User: The target is a bacterial DUF6194 domain-containing protein.

Target sequence: MTEDEIRRLLSGSPSVQVQVATCGDGSPEMAWGDTFFFTRDEHGMARKMPFATIVTKDYRGFDMASKLDRGGLFRLNIELGREAFTELFGFAPRELEKRRGDIDYAALDIWFPHPIYGAQGWSSIINPSSASAERAKALLALARERSLKRGG

Starting nanobody sequence: QVQLVESGGALVQPGGSLRLSCAASGFTYWMSWIRWYRQAPGKEREWVATIADVGDPAAYEDSVKGRFTISRDDARNTVYLQMNSLKPEDTAVYYCAKFWWDPERFLPSESWGQGTQVTVSS

The two are predicted to dock like this:
């Protein structure tokens, strides 16, 4: 899957706001080129937090475990919540701290807990292949539905 | 609009300690993090420490590990930088910055404080 394919997939839903951070829009430079996906409430307002993101670079001093600055890489991040996270990884988000030593956060086309927000039920995949595309679409739809039901 | 005010900068002797404060006002959002940066005269601004809104992770630049500790008091909406074993090379203006989601803009935003001067000299 490409970044454009993911953006097109989600922007086809009227309940999804897709935002790409760019120079001149008031966003900080570290975020430029990243994509943020929000659900909209019944008044058309985006929820407080995205349910999925695409990041294209290491965030110096914060989110660097995936080594995204190797070139041509992006990490798709999806808020799964406790149940879907547990189904995907075989352990609950609160158990993540005991498992961190077994996780390769830089692996390509492999699902892993988000390096920062994994304990909050976020998952990640770097450059999902065509073989991972159906799983990625299913998880994105689940996260969208979960965000709509949470109210925010 | 998030506003940040640093305080606690002072002149200290080598080996001394200081605690910097970063008081935030305005709305606090989920998926936010606060960072301390410093800038010495004629140098680029460099990252010092980060604390996230969730979990445990405080992260530090290598030259300050073991000497500096970042912490937060959520009730006071304040982040602290405890600086121990200060060295002359720690002399700089220290800034806090907050990364946060702006729901009106559908974009991340970043707010910076005005800075507080730390001088380490005999």
């Amino acid at each position: 899957m490409t970044e454009d394919e993911i953006r097109r997939l989600l922007s086809g839903s009227p309940s999804v706001q897709v935002q790409v951070a760019t120079c001149g829009d008031g966003s900080p430079e570290m975020a430029w080129g990243d994509t943020f996906f929000f659900t909209r409430d019944e008044h058309g307002m985006a929820r407080k937090m995205p349910f999925a993101t695409i990041v294209t670079k290491d965030y110096r001093g914060f989110d660097m475990a995936s080594k995204l600055d190797r070139g041509g890489l992006f990490r798709l991040n999806i808020e799964l919540g406790r149940e879907a996270f547990t189904e995907l990884f075989g352990f609950a988000p609160r158990e993540l701290e005991k498992r961190r030593g077994d996780i390769d956060y830089a692996a390509l086309d492999i699902w892993f807990p988000h390096p920062i927000y994994g304990a909050q039920g976020w998952s990640s995949i770097i450059n999902p292949s065509s073989a991972s595309a159906e799983r990625a679409k299913a998880l994105l739809a689940l996260a969208r539905e979960r965000s709509l039901k949470r109210g925010g | 609009q998030v506003q940040l005010v640093e305080s606690g900068g002072a002149l200290v002797q080598p080996g001394g300690s200081l605690r910097l404060s970063c008081a935030a006002s305005g709305f606090t959002y989920w998926m936010s993090w606060i960072r301390w940066y410093r800038q010495a005269p004629g140098k680029e601004r460099e990252w010092v420490a980060t604390i996230a809104d969730v979990g445990d992770p405080a992260a530090y630049e290598d030259s300050v590990k073991g000497r500096f500790t970042i912490s937060r008091d959520d009730a006071r909406n304040t982040v602290y930088l405890q600086m121990n074993s200060l060295k002359p090379e720690d002399t700089a203006v220290y800034y806090c910055a907050k990364f946060w989601w702006d729901p009106e803009r559908f974009l991340p935003s970043e707010s910076w404080g005005q800075g507080t001067q730390v001088t380490v000299s005999s």

All structures and changes in binding here are computed predictions, not measurements.

What does W33F, in the binder's CDR1, do in the first trial?

Expert: W33F is expected to enhance affinity greatly, and this variant becomes the working design. Both rings rest against the target's Y59 and F62, while the binder's M31 trades target M49 and Y117 for Y59. A compact, wholly nonpolar ring may fit this aromatic loop better than the bulky indole.

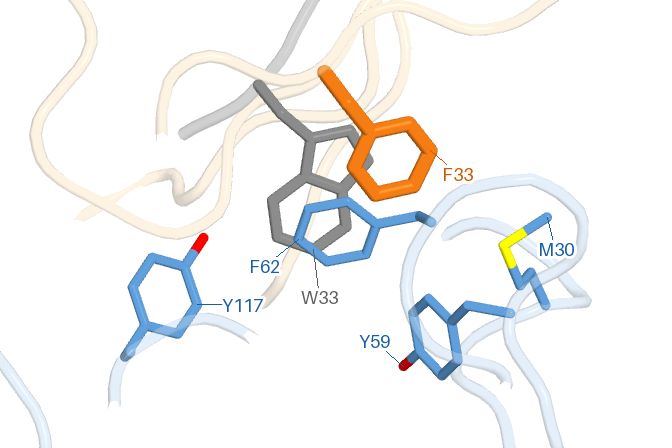
W33F near target M30, Y59, F62 and Y117, with the old side chain gray, the new one orange and target residues blue. Each close-up shows one of several predicted models, with close polar atoms joined by dashes; the description keeps to bonds found in a majority of the models.

User: What about Y29D/R105K/L107W?

Expert: A large loss of affinity is predicted. In the working design, R105 hydrogen-bonds to the backbone of target D25 and G26, L107 lies against target Q19, A21 and D25, and Y29 grazes target K48. The variant has no reliable pose, so the cause stays open.

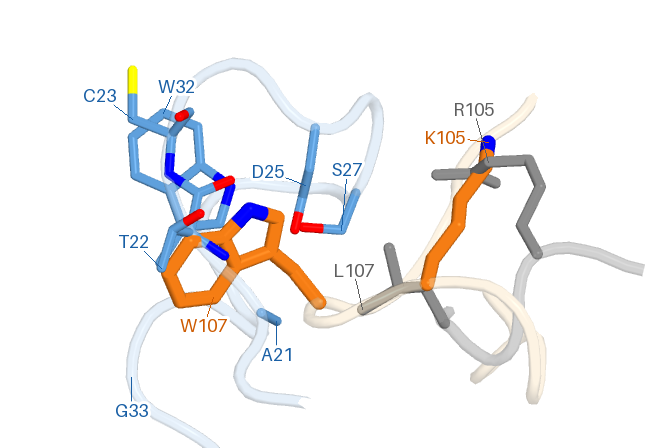
L107W and R105K laid onto the working design's pose, near target A21, T22, C23, D25, S27, W32 and G33.

User: And D53F/S109F, in CDR2 and CDR3?

Expert: This pair is expected to reduce affinity sharply. The binder's D53 and S109 only brush target Y117 and P28, respectively. Large rings may not fit at these margins, though no dependable pose emerges to show it.

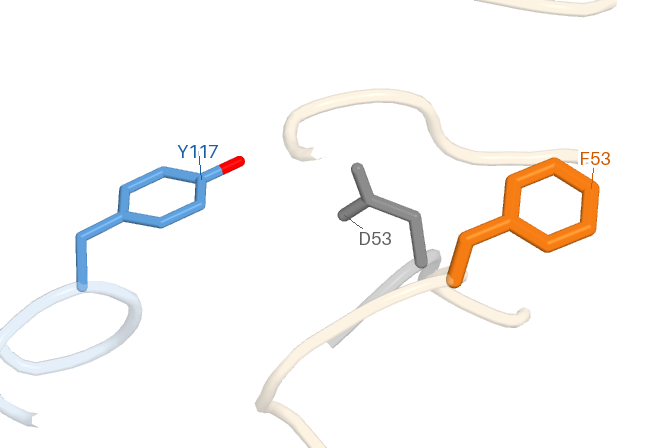
D53F overlaid on the working design's pose, beside target Y117.

User: How does F33Y compare?

Expert: Predicted affinity falls steeply. Tyrosine keeps the contact with target F62, but both it and the binder's M31 lose target Y59. Since only a hydroxyl is added, this spot appears intolerant of extra size or polarity, consistent with the preference for phenylalanine over tryptophan.

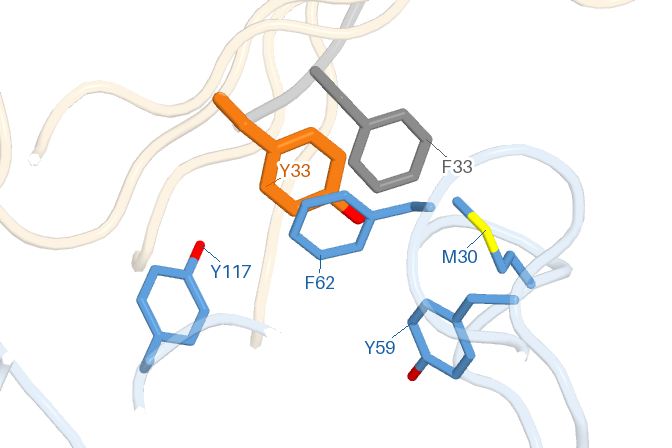
F33Y among target M30, Y59, F62 and Y117.

User: What happens with W30F/F99T?

Expert: It is expected to reduce affinity. The binder's W30 spans target M49, P50, Y117 and W122, whereas phenylalanine reaches only M49. In CDR3, F99 covers target P28, M30, A31 and Y59, and threonine keeps just M30. Lost nonpolar packing at either position could be responsible.

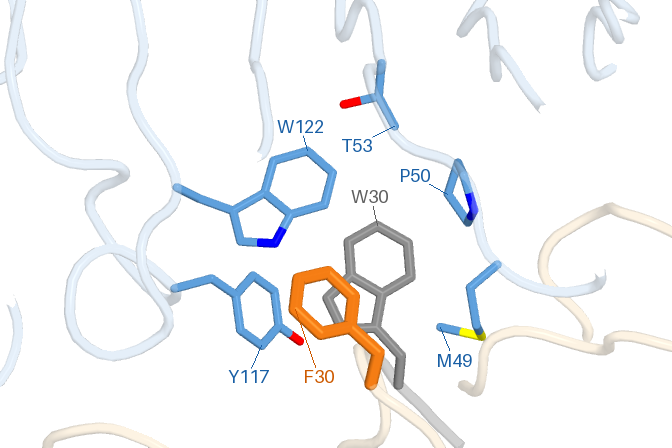
W30F with target M49, P50, T53, Y117 and W122.

User: And E104F/R105K/L107F, all in CDR3?

Expert: Affinity is predicted to drop greatly. The mutations replace an acid near target K48, an arginine bonded to the target backbone, and a leucine resting on target Q19, A21 and D25. Without a trustworthy pose, the new contacts are unknown.

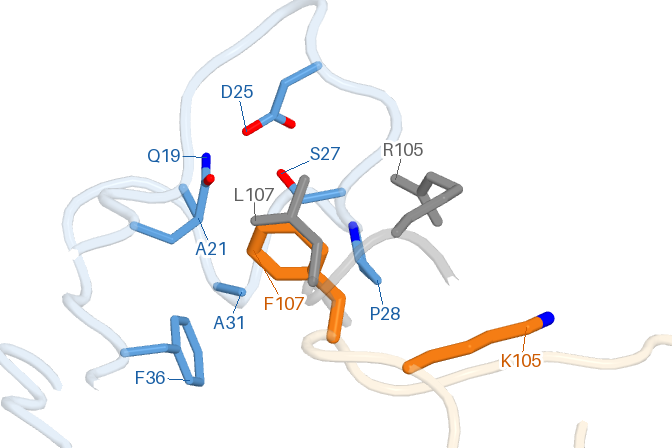
L107F and R105K near target Q19, A21, D25, S27, P28, A31 and F36.

User: What does W30L/W101E do?

Expert: It is expected to reduce affinity severely, and the binder shifts position. Its W101 ordinarily lies against target F36, F38 and P50 and hydrogen-bonds to the backbone of target K48. Glutamate retains only F36, and the binder's L30 finds no lasting contact. Removing both indoles and bringing charge to a hydrophobic patch probably explains the loss.

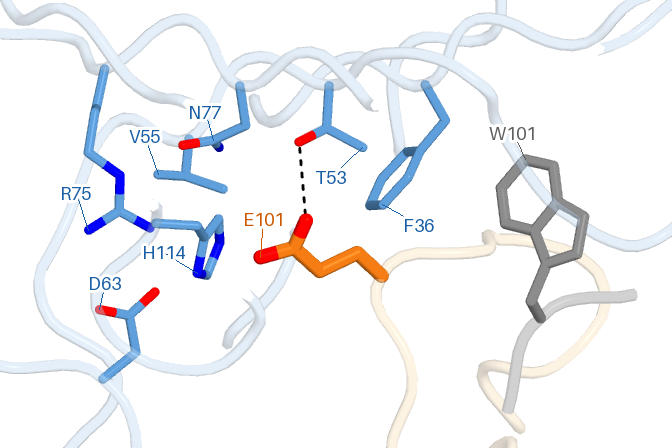
W101E, with the old binder laid onto the new pose, near target F36, T53, V55, D63, R75, N77 and H114.

User: How about V54M/P108Y?

Expert: Much weaker binding is predicted, with no convincing pose. In the working design, V54 touches target Y117, and P108 nestles among target P28, A31 and F36. Larger side chains may crowd either site, and losing proline may loosen CDR3.

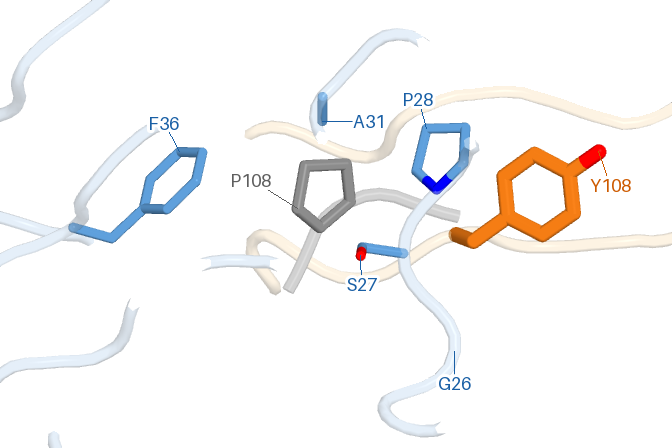
P108Y beside target G26, S27, P28, A31 and F36.

User: What comes of S32M/D53I/P103Y?

Expert: Together they are expected to reduce affinity greatly. The binder's S32 and D53 skim target Y117, while its P103 leans on target K48. The variant cannot be placed reliably, and these modest contacts do not explain so large a loss.

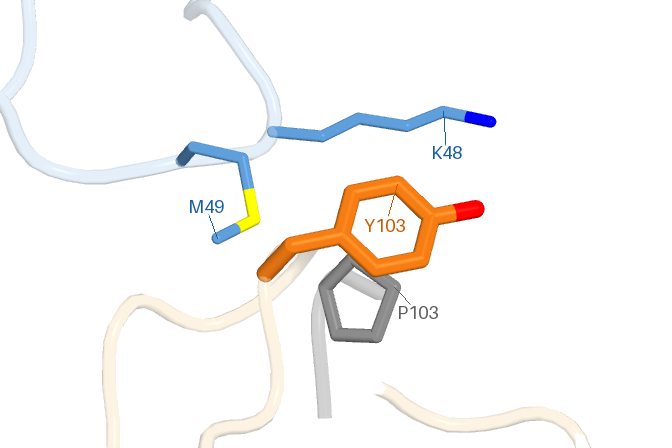
P103Y superimposed on the working design's pose, by target K48 and M49.

User: And Y29R/F33P/R105Q?

Expert: Expected affinity is far lower, and the pose is uncertain. The binder gives up the ring that meets target Y59 and F62, the arginine bonded to target D25 and G26, and a tyrosine near target K48. Proline might also distort CDR1, but this trial does not isolate it.

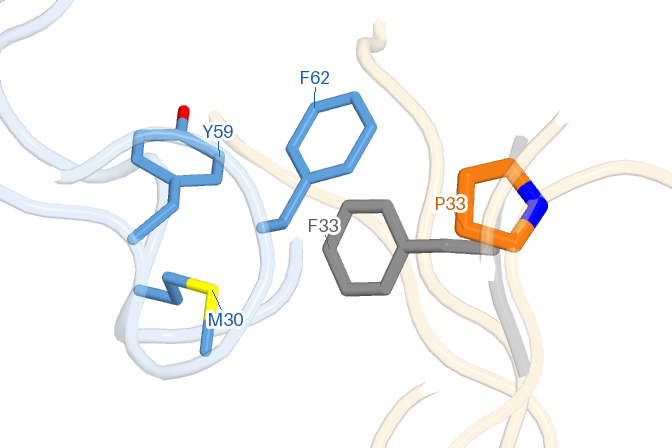
F33P laid onto the working design's pose, near target M30, Y59 and F62.

User: What does R35F do?

Expert: R35F is expected to reduce affinity strongly. The arginine sits at the edge of target M30 and R60. Phenylalanine settles against that methionine, but the binder's M31 and F33 lose target Y59, and its W30 loses target P50. The new packing seems to come at the expense of the rest of CDR1.

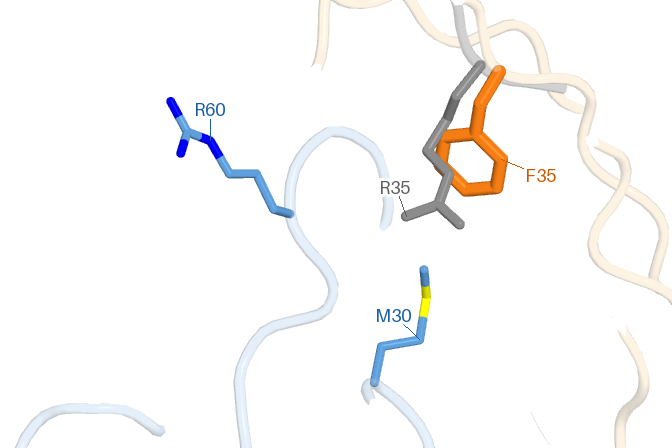
R35F next to target M30 and R60.

User: How does F33V/V54I/L107W fare?

Expert: Predicted affinity declines sharply, and no reliable pose remains. Valine may be too short to bridge target Y59 and F62, tryptophan may crowd target Q19, A21 and D25, and isoleucine adds bulk by target Y117. L107W also appears in an earlier large loss, but again with other mutations, so its share is unclear.

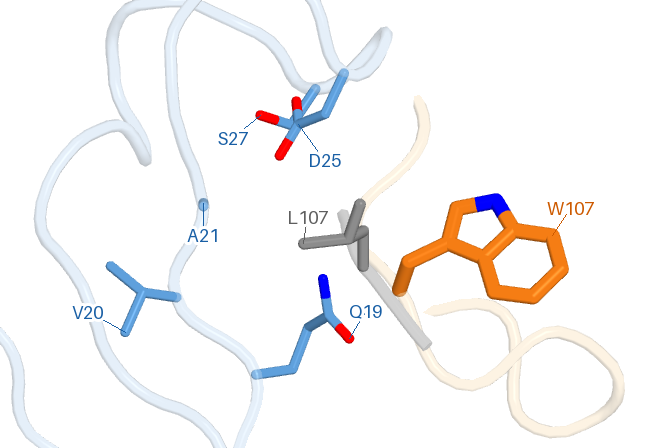
L107W overlaid on the working design's pose, with target Q19, V20, A21, D25 and S27.

User: What about W30Y/D53T?

Expert: The pair is expected to reduce affinity greatly. Like phenylalanine at binder position 30, tyrosine keeps only target M49, and the binder's T53 makes no stable contact. Its M31 picks up target M49, Y117 and W122 but leaves Y59, while its W101 loses target F38 and the bond to K48. A single ring probably cannot fill the tryptophan's place, although D53T may contribute.

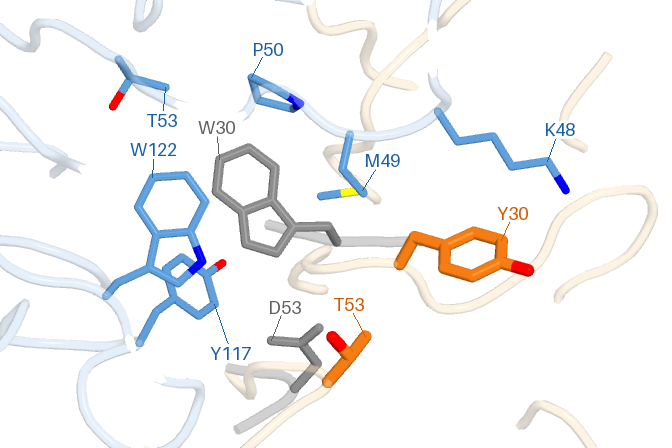
W30Y and D53T near target K48, M49, P50, T53, Y117 and W122.

User: And P108L?

Expert: A large reduction in affinity is expected from this mutation alone. Proline fits against target P28, A31 and F36, whereas the leucine variant yields no credible pose. The site likely needs proline's compactness or its backbone rigidity, which also fits the result for V54M/P108Y.

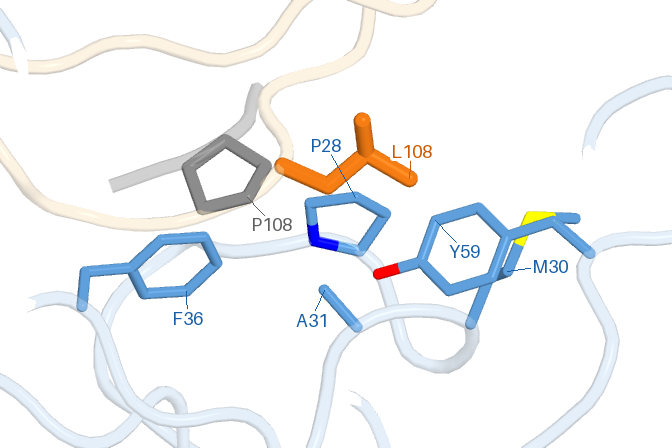
P108L laid onto the working design's pose, among target P28, M30, A31, F36 and Y59.

User: What happens with F106R/S109R?

Expert: It is expected to enhance affinity, and both mutations join W33F in the working design. The binder's R106 preserves phenylalanine's packing against target F38 and A46 and adds hydrogen bonds to the backbone of target A46 and R47. Where serine merely grazes target P28, R109 bonds to the backbone of target G26, though the binder's R105 loses its bond to target D25. Arginine plausibly suits these loops because its stem can pack while its tip reaches backbone carbonyls. Neither mutation can be credited alone.

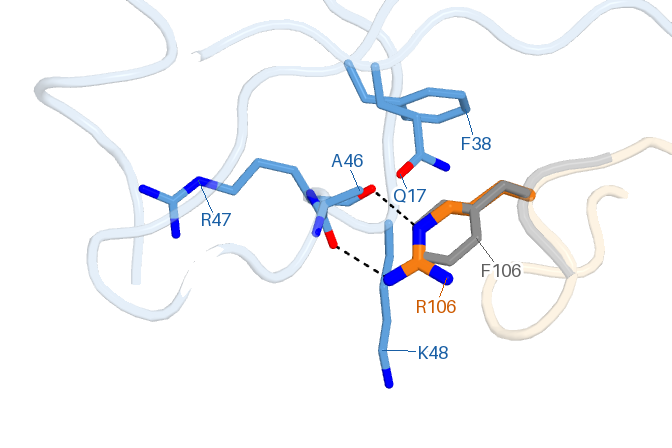
F106R with target Q17, F38, A46, R47 and K48.

User: How about M31G/D53E?

Expert: Affinity is predicted to fall relative to the new working design. The binder's M31 rests on target Y59 and hydrogen-bonds through its backbone to target Y117. Glycine only skims target F62 and Y117, and the binder's E53 has no consistent partner. Lost packing and a more flexible CDR1 are possible causes.

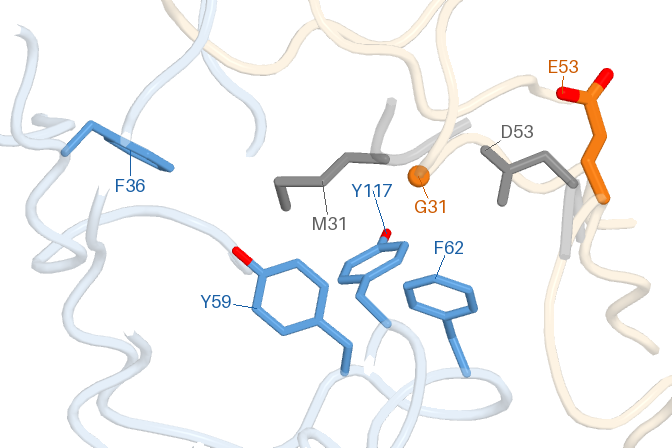
M31G and D53E near target F36, Y59, F62 and Y117.

User: And R35Q/P57I/L107R?

Expert: These are expected to enhance affinity, and all three enter the working design. Binder position 35 exchanges packing on target M30 for a hydrogen bond to the backbone of target R60. In CDR2, I57 reaches target F62, where proline has no lasting contact, and the binder's V54 joins it. Its R107 gives up target Q19 and A21 but stays against D25 and bonds to that residue's backbone, while its R109 loses the bond to target G26. The gain may come from any of the three.

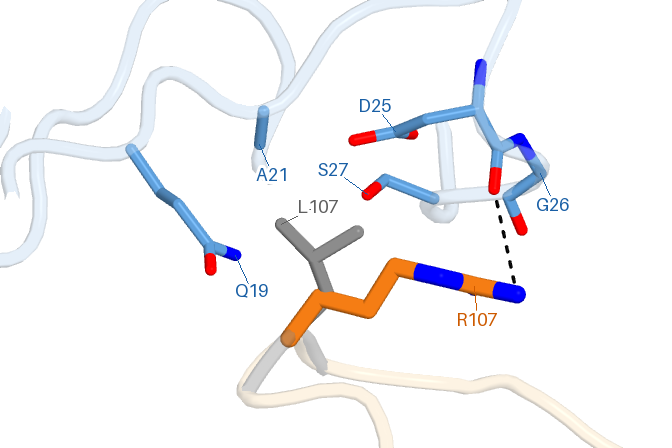
L107R beside target Q19, A21, D25, G26 and S27.

User: Which design ranks highest overall, and what does this target want from a binder?

Expert: The best carries W33F/R35Q/P57I/F106R/L107R/S109R, with predicted affinity far above that of the start.

Its sequence: QVQLVESGGALVQPGGSLRLSCAASGFTYWMSFIQWYRQAPGKEREWVATIADVGDIAAYEDSVKGRFTISRDDARNTVYLQMNSLKPEDTAVYYCAKFWWDPERRRPRESWGQGTQVTVSS

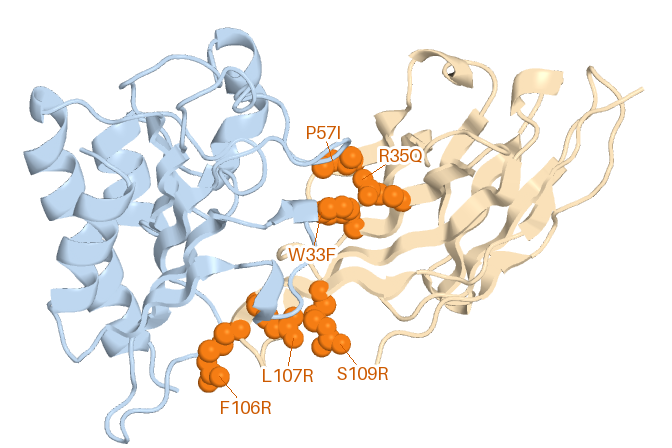
The whole final complex, with the target pale blue, the binder pale orange and side chains that differ from the start as orange spheres.

The predictions favor a closely fitted hydrophobic core. The clearest preferences are phenylalanine at binder position 33, against target Y59 and F62, and proline at 108, against target P28, A31 and F36. Combined mutations also support keeping the binder's W30 and W101 around target M49 and P50, and its M31 and F99 against target Y59.

Around that core, they favor polar side chains that reach the backbone of the target's loops, namely the binder's Q35, R106 and R107, along with a nonpolar I57 against target F62. These are supported only as parts of groups, as is the binder's R109, whose hydrogen bond does not persist.

On the binder, the predictions argue against tyrosine or tryptophan at 33, phenylalanine at 35 and bulkier residues at 108. Less directly, they also disfavor smaller side chains at 30, 31 and 99, an acid at 101 and aromatic rings at 107.